Client: My target is DNA-3-methyladenine glycosylase II from Alphaproteobacteria: MFRLETQAELDDAVARLAAKDRRLAMVVDTHGLPRLRRMPPNLESLLRIVTDQLISLKAGEAIWRRLEDRLAPFEPLTLTACTIEELMDLGLSRAKARTFHAAADALLHGRLCLHAARTHPDQEVLRQLQAIPGIGPWTSSIFLLFGLGRPDAWPTGDLALQIAAMDLAGTTGRPGAAEMEALARPWQPLRGAAAHLLWSHYRGLKGIPQSGS

My starting design is a 74-residue minibinder: MIDVFKVTAEQFVAFFDKHPELIDPFQEYLEENGVSAFDSINPEDLMSFRAAELQVEFIEKRFGDEAPKLLGLE

Folding the sequences together gives this model.
Amino acid sequence: MFRLETQAELDDAVARLAAKDRRLAMVVDTHGLPRLRRMPPNLESLLRIVTDQLISLKAGEAIWRRLEDRLAPFEPLTLTACTIEELMDLGLSRAKARTFHAAADALLHGRLCLHAARTHPDQEVLRQLQAIPGIGPWTSSIFLLFGLGRPDAWPTGDLALQIAAMDLAGTTGRPGAAEMEALARPWQPLRGAAAHLLWSHYRGLKGIPQSGS
Amino acid sequence: MIDVFKVTAEQFVAFFDKHPELIDPFQEYLEENGVSAFDSINPEDLMSFRAAELQVEFIEKRFGDEAPKLLGLE
């Protein structure tokens, strides 16, 4: 099954999209090929996504180092043995601490199986992730794309994608979720590669470095 | 008032760097408005539109005319 696990795979997907859509070809001509964004498809990566929400990279890194010191190698039983208050003392918000517990609980009781997720359909993986309190369609799509390399993962409601699409399509107003879904439909089954291109375009619009860092 | 499309992910998270005590109230605000607490804003330019919209509303309600400055737009 086709995946976006290597830079060469993303480059191929981007080439296919650019051949079919002149607007995406223009993004490649302007900014070059986008760099693949990846993370290991494991509990640690999911917890890192949760940890980094709403805070700077520097703040997230500091919290994460404390979490590593206390909890690595991030096993479900170790997480459930930590109280909410202990997790908050390490720097997590209460909502983040509750989600750490809920994710661990989901793994312990088989409601989420990260090993099986590697071969499951996208919709089944999304369903399992979204059953965890605090994890919604956008976060689960990010894990699907960056963690599992799923080429058609589409981050529902992403602001940067909306801004990029508005500029590329020349719309007179903000494209809402329904408009974004319709606009992205021709990019199936490679909407994840299209997302990398749209994020690249967005960075260009905002004067942000293209390295993804 | 504030156009969400004019704010970057870095600007959104810089607010919480300066106001970490507001993270929990904001995550509660997301839940109250039907948004999962972590369908939100990530400093690697990953932004949920609805979470970004609600953050602007949250800041405007609490800080009024100072909101653009707090979001780095002034």

How does it sit?

Consultant: Every structure and outcome here is a model's prediction, plausible but unverified by measurement. The binder lays a long loop, roughly S36 to M47, across the target, from target G134 and T139 past Q53 to W199. Binder V13, F16, F26 and Q27, on the first two helices, gather around target L54, while binder V4, F5 and F49 meet target L159.

Client: What does the first round, E31Q+F49A, do to predicted binding?

Consultant: It enhances it greatly, and this becomes the running best. In helix 3, A49 gives up the ring's contacts with target Q162 and R174 but keeps L159 and a backbone hydrogen bond to G157. Position 31, in helix 2, hardly engages the target either way. Binder N42 gains hydrogen bonds to target I49 and Q53, so perhaps the loop settles better, though neither edit can be credited alone.

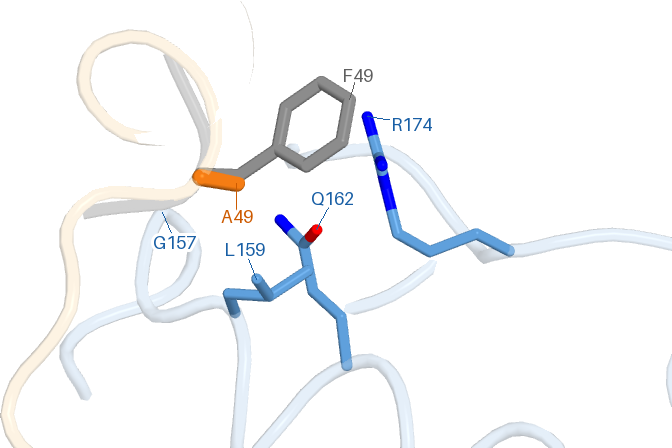
F49A near target G157, L159, Q162 and R174, with the old side chain gray, the new one orange and target residues blue. Only one of the repeated predictions is pictured each time, with dashes for its possible hydrogen bonds; the description keeps to bonds found in a majority of the models.

Client: Can D39A out-bind the running best in the model?

Consultant: No, it falls far short. D39, in the long loop, hydrogen-bonds to the backbone of target G136, W138 and T139, and to the T139 side chain. A carboxylate suits the exposed backbone NH groups at the start of a helix. Alanine merely touches target Q53 and W138, so losing that network is the likely cost.

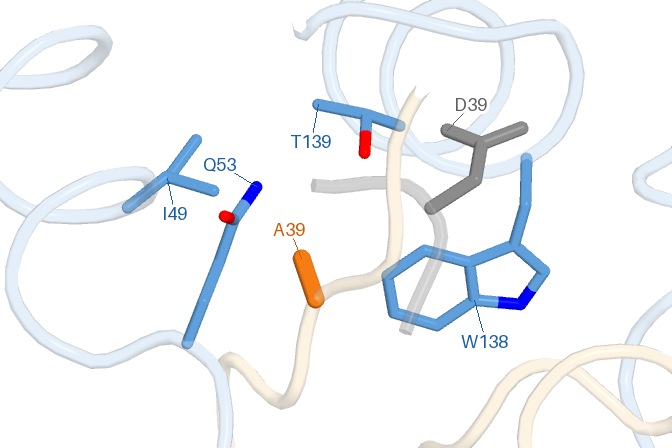
D39A near target Q53, W138 and T139, with the old binder laid onto the new pose.

Client: Is E44L+M47F predicted to strengthen or weaken binding?

Consultant: To weaken it sharply. Both loop positions keep their backbone hydrogen bonds, 44 to target R37 and 47 to D158 and L159. F47 loses target A160, and binder N42 loses its hydrogen bonds. A rigid ring may fit less well than flexible methionine, but either edit could be responsible.

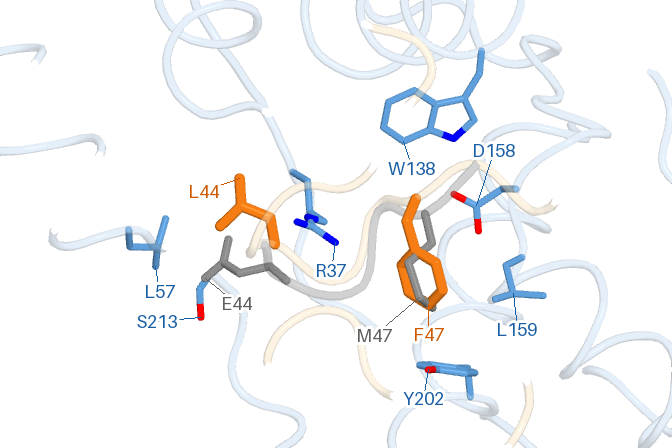
E44L+M47F among target R37, L57, D158, L159 and Y202.

Client: Could you check whether I41R gives the target a stronger predicted partner?

Consultant: No, a much weaker one. I41 pairs its backbone with that of target L54, whereas R41 bonds to target Q53 instead, and neighboring loop contacts drop away. Branched isoleucine may hold the loop in a shape that long, charged arginine does not.

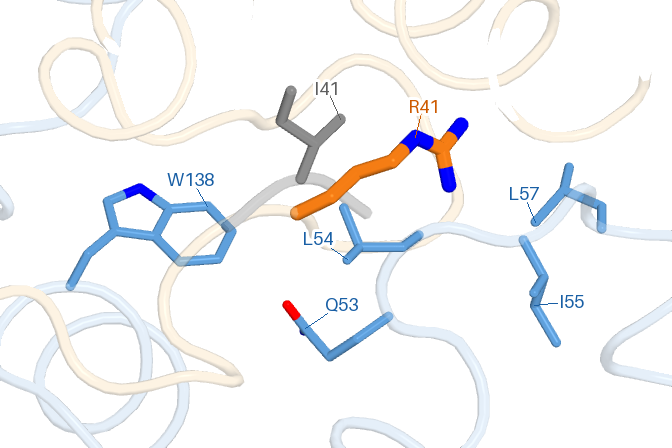
I41R beside target Q53, L54 and I55.

Client: Is it correct that D45G+L46V is expected to outperform the running best?

Consultant: Incorrect; it underperforms by a wide margin. Glycine removes the loop's salt bridge to target R203 and its backbone bond to W199. Shorter V46 keeps target W138 and W199 and picks up I142, but no longer reaches R37 or F146. Both losses plausibly matter.

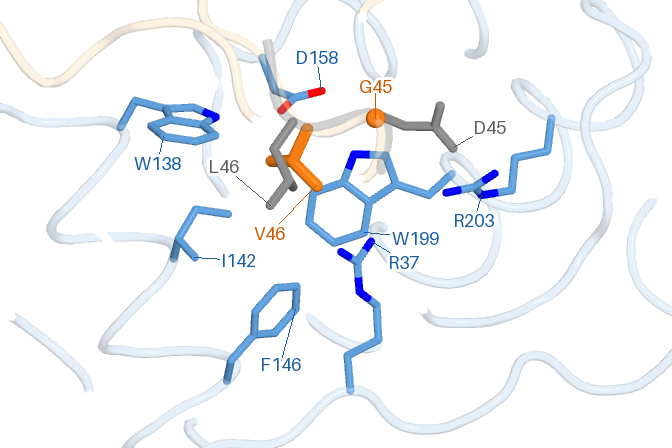
D45G+L46V among target R37, W138, F146, W199 and R203.

Client: Explain what F16Y+A37L does to modelled binding.

Consultant: It impairs it. Y16, in helix 1, still rests against target L54. In the loop, A37 only grazed the target, while L37 reaches target A95 and K96 and bonds to Q53 through its backbone. However, binder F38 loses Q53, and binder D17 loses its bond to target S56. The added bulk may displace neighbors.

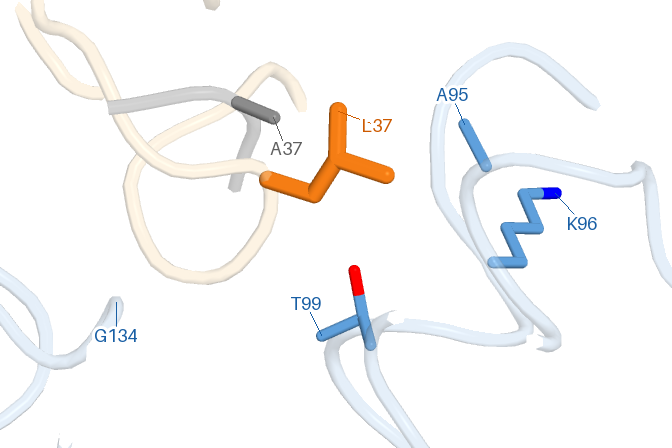
A37L near target A95, K96, T99 and G134.

Client: Can D39F+D45E beat the running best on predicted binding?

Consultant: No, it falls well short. E45 keeps the salt bridge to target R203 and adds one to R37, though its backbone bond to W199 goes. F39 leans on target I49, Q53 and W138 without any of aspartate's hydrogen bonds. Given the alanine result, I suspect position 39.

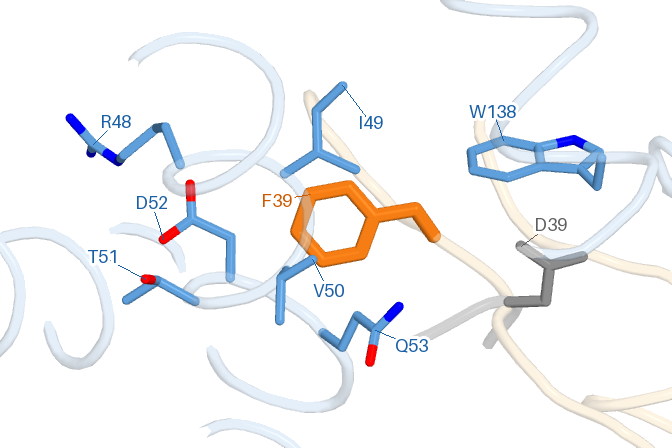
D39F near target I49, Q53 and W138, with the old binder laid onto the new pose.

Client: Is D39P expected to strengthen or weaken binding?

Consultant: To weaken it greatly. Proline just brushes target Q53, and binder F38 slips off target V50 and T99. Like alanine and phenylalanine, it has no side-chain acceptor for the target's backbone NH groups, which probably explains all these losses.

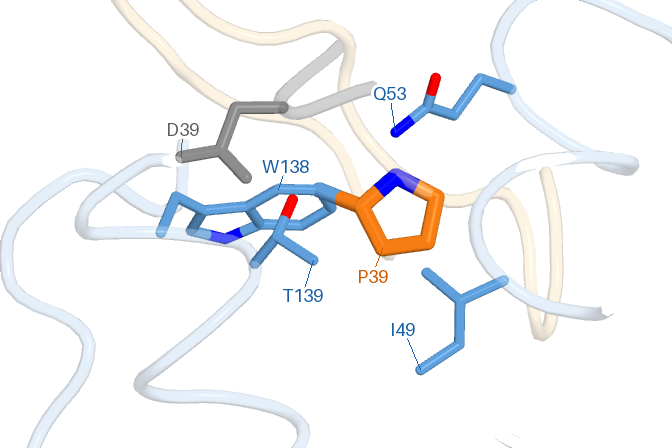
D39P near target Q53, W138 and T139, with the old binder laid onto the new pose.

Client: Does K6F give the target a stronger partner in the model?

Consultant: Yes, a stronger one, and it becomes the running best. Near the binder's N-terminus, both old and new residues only skim target K206, so the contacts don't explain the gain. Removing a positive charge near that lysine might help.

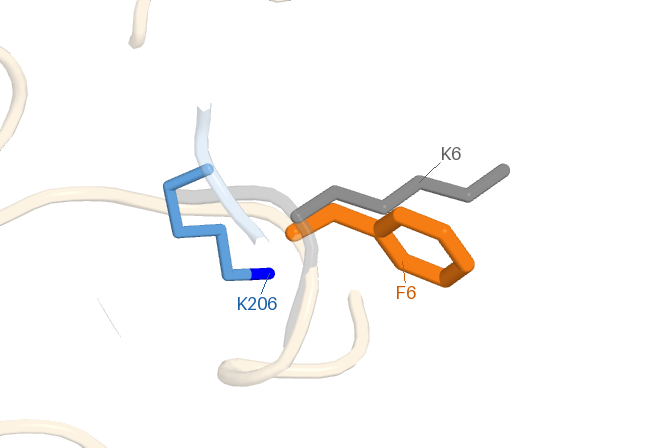
K6F beside target K206.

Client: Would you say F16V is predicted to outperform the running best?

Consultant: No, it underperforms badly. F16 lies against target L54, but with valine the model cannot place the binder reliably, so there are no new contacts to interpret. The larger ring may support both that patch and the binder's fold.

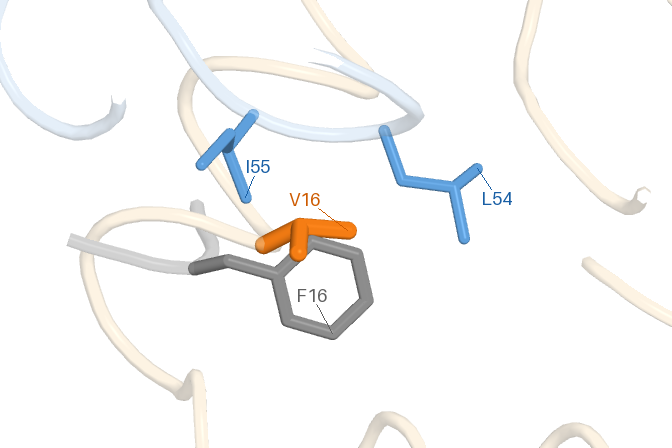
F16V near target L54 and I55.

Client: What does V13W+M47I do to computed binding?

Consultant: It impairs it severely. W13, in helix 1, touches the same target L54, I55 and S56 as valine. I47 keeps target L159 but loses A160, Y202 and the backbone bond to D158. Methionine's unbranched reach may matter, although both its replacements come with another edit.

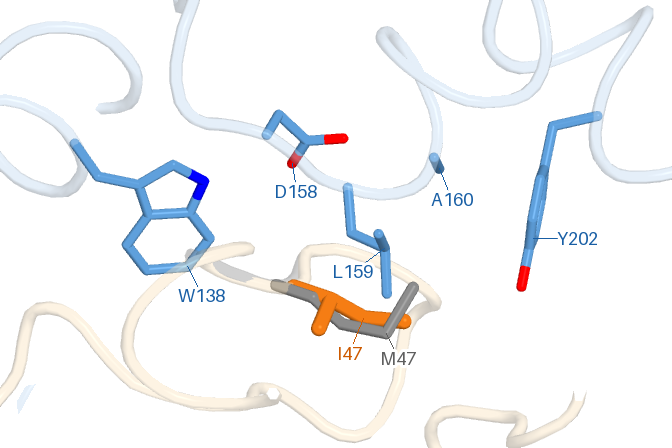
M47I near target D158, L159, A160 and Y202.

Client: Can L46M out-bind the running best, going by the predictions?

Consultant: No, it falls short. Methionine keeps target R37, W138 and F146 but trades W199 for I142, and binder N42 loses its hold on target I49 and Q53. With valine in mind too, leucine's shape seems the best fit tried for this largely aromatic pocket.

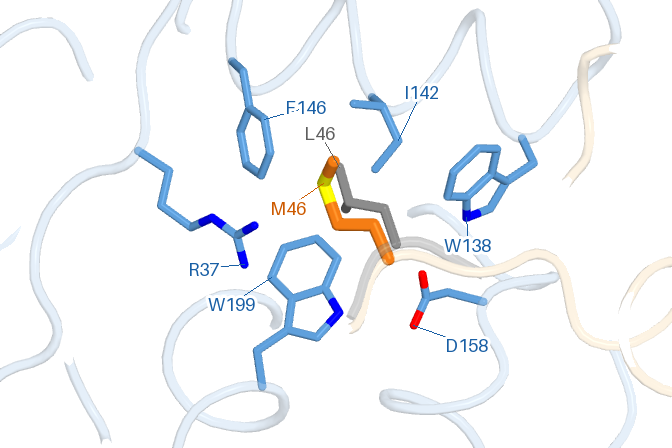
L46M among target R37, W138, I142, F146 and W199.

Client: Is F38N+N42Q predicted to strengthen or weaken binding?

Consultant: To strengthen it, making this the running best. N38 keeps phenylalanine's backbone bonds to target Q53, G134 and T139, and its amide adds hydrogen bonds to T99 and the A95 backbone. It may satisfy polar groups that the ring could only cover. Further along the loop, position 42 moves from target I49 and Q53 to D52 and W138. The credit can't be divided between them.

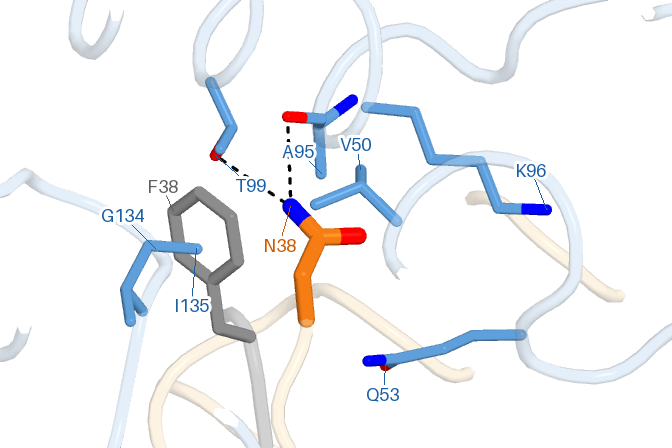
F38N among target V50, Q53, A95, T99 and G134.

Client: Could you check whether Q27M+A52W makes a stronger predicted partner?

Consultant: No, a far weaker one. In helix 2, M27 still touches target L54 and A95 but cannot keep glutamine's hydrogen bond to S93. In helix 3, W52 presses against target L159, which alanine scarcely reached. The lost bond, the added bulk or both could be the cause.

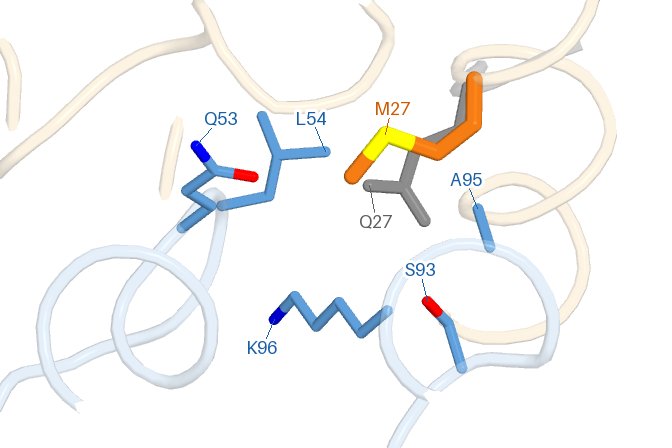
Q27M near target L54, S93 and A95.

Client: Is it correct that Q27E+S40G outperforms the running best in the model?

Consultant: Incorrect; it is on par, and isn't carried forward. E27 preserves glutamine's contacts, including the bond to target S93. G40 gives up serine's bonds to target Q53, but binder I41 gains a backbone bond there, perhaps compensating.

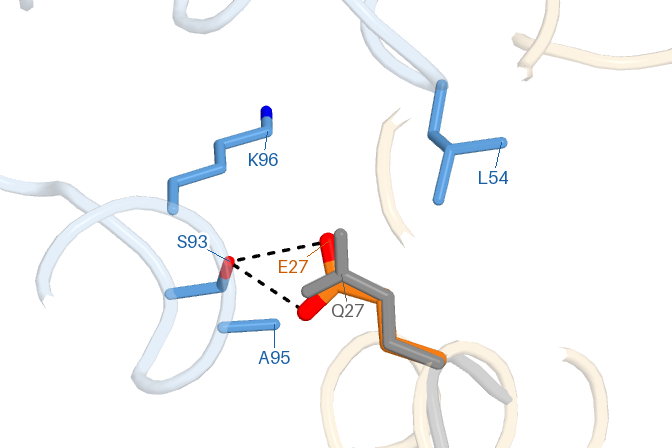
Q27E near target L54, S93, A95 and K96.

Client: Explain what F5L+D17N does to predicted binding.

Consultant: It leaves it about the same, so the running best stays. L5 keeps target I163, M166 and the backbone bond to K206, and adds R174, suggesting that an aliphatic side chain can serve here. N17, in helix 1, loses the bond to target S56 at no evident net cost.

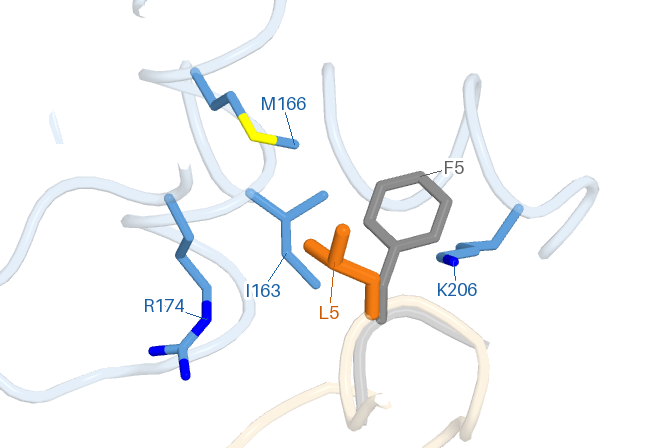
F5L among target I163, M166, R174 and K206.

Client: Can N38H out-bind the running best in the model?

Consultant: No, it ties, and asparagine stays. Histidine makes the same side-chain hydrogen bonds to target T99 and the A95 backbone. Since it is also a ring, this hints that polar groups matter more than small size here.

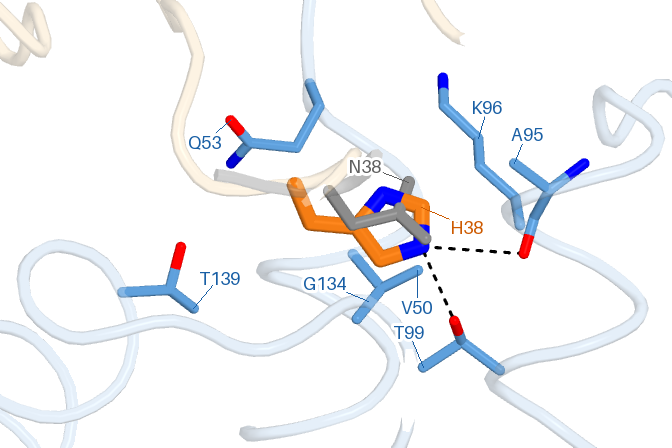
N38H among target V50, A95, K96, T99 and G134.

Client: Which design is best overall?

Consultant: The one carrying K6F+E31Q+F38N+N42Q+F49A, with a confidently modelled interface and far better predicted binding than the start: MIDVFFVTAEQFVAFFDKHPELIDPFQEYLQENGVSANDSIQPEDLMSARAAELQVEFIEKRFGDEAPKLLGLE

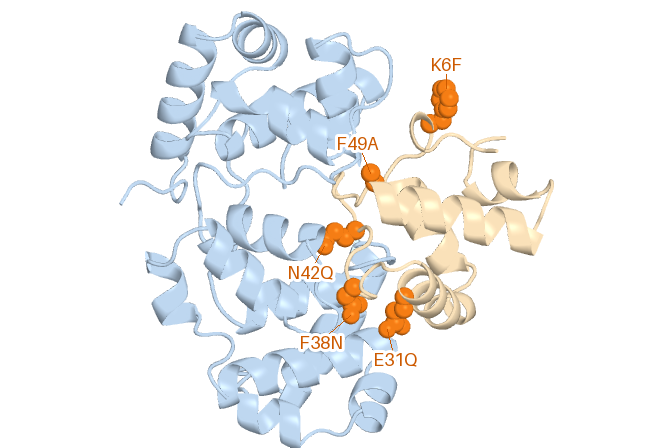
The whole final complex, with the target pale blue, the binder pale orange and side chains that differ from the start as orange spheres.

Client: So what does this target want from a binder?

Consultant: The predictions favor a long loop held by hydrogen bonds. They favor aspartate at binder 39 for the target's G136 to T139 stretch, isoleucine at 41 pairing with target L54, and leucine at 46 among target W138, F146 and W199. Outside the loop, they favor phenylalanine at binder 16 against target L54, and at 6 for less clear reasons.

On evidence mostly from paired edits, they also favor asparagine or histidine at binder 38, an acid at 45 facing target R203, methionine at 47, a hydrogen-bonding side chain at 27 for target S93, and alanine at 49 alongside glutamine at 31. Binder positions 5, 17 and 40 look more forgiving.

They argue against nonpolar residues at binder 39, arginine at 41, valine at 16 and methionine at 46. Extra bulk at 13, 37 or 52 also appears only in designs predicted to bind more weakly, even where it adds contacts.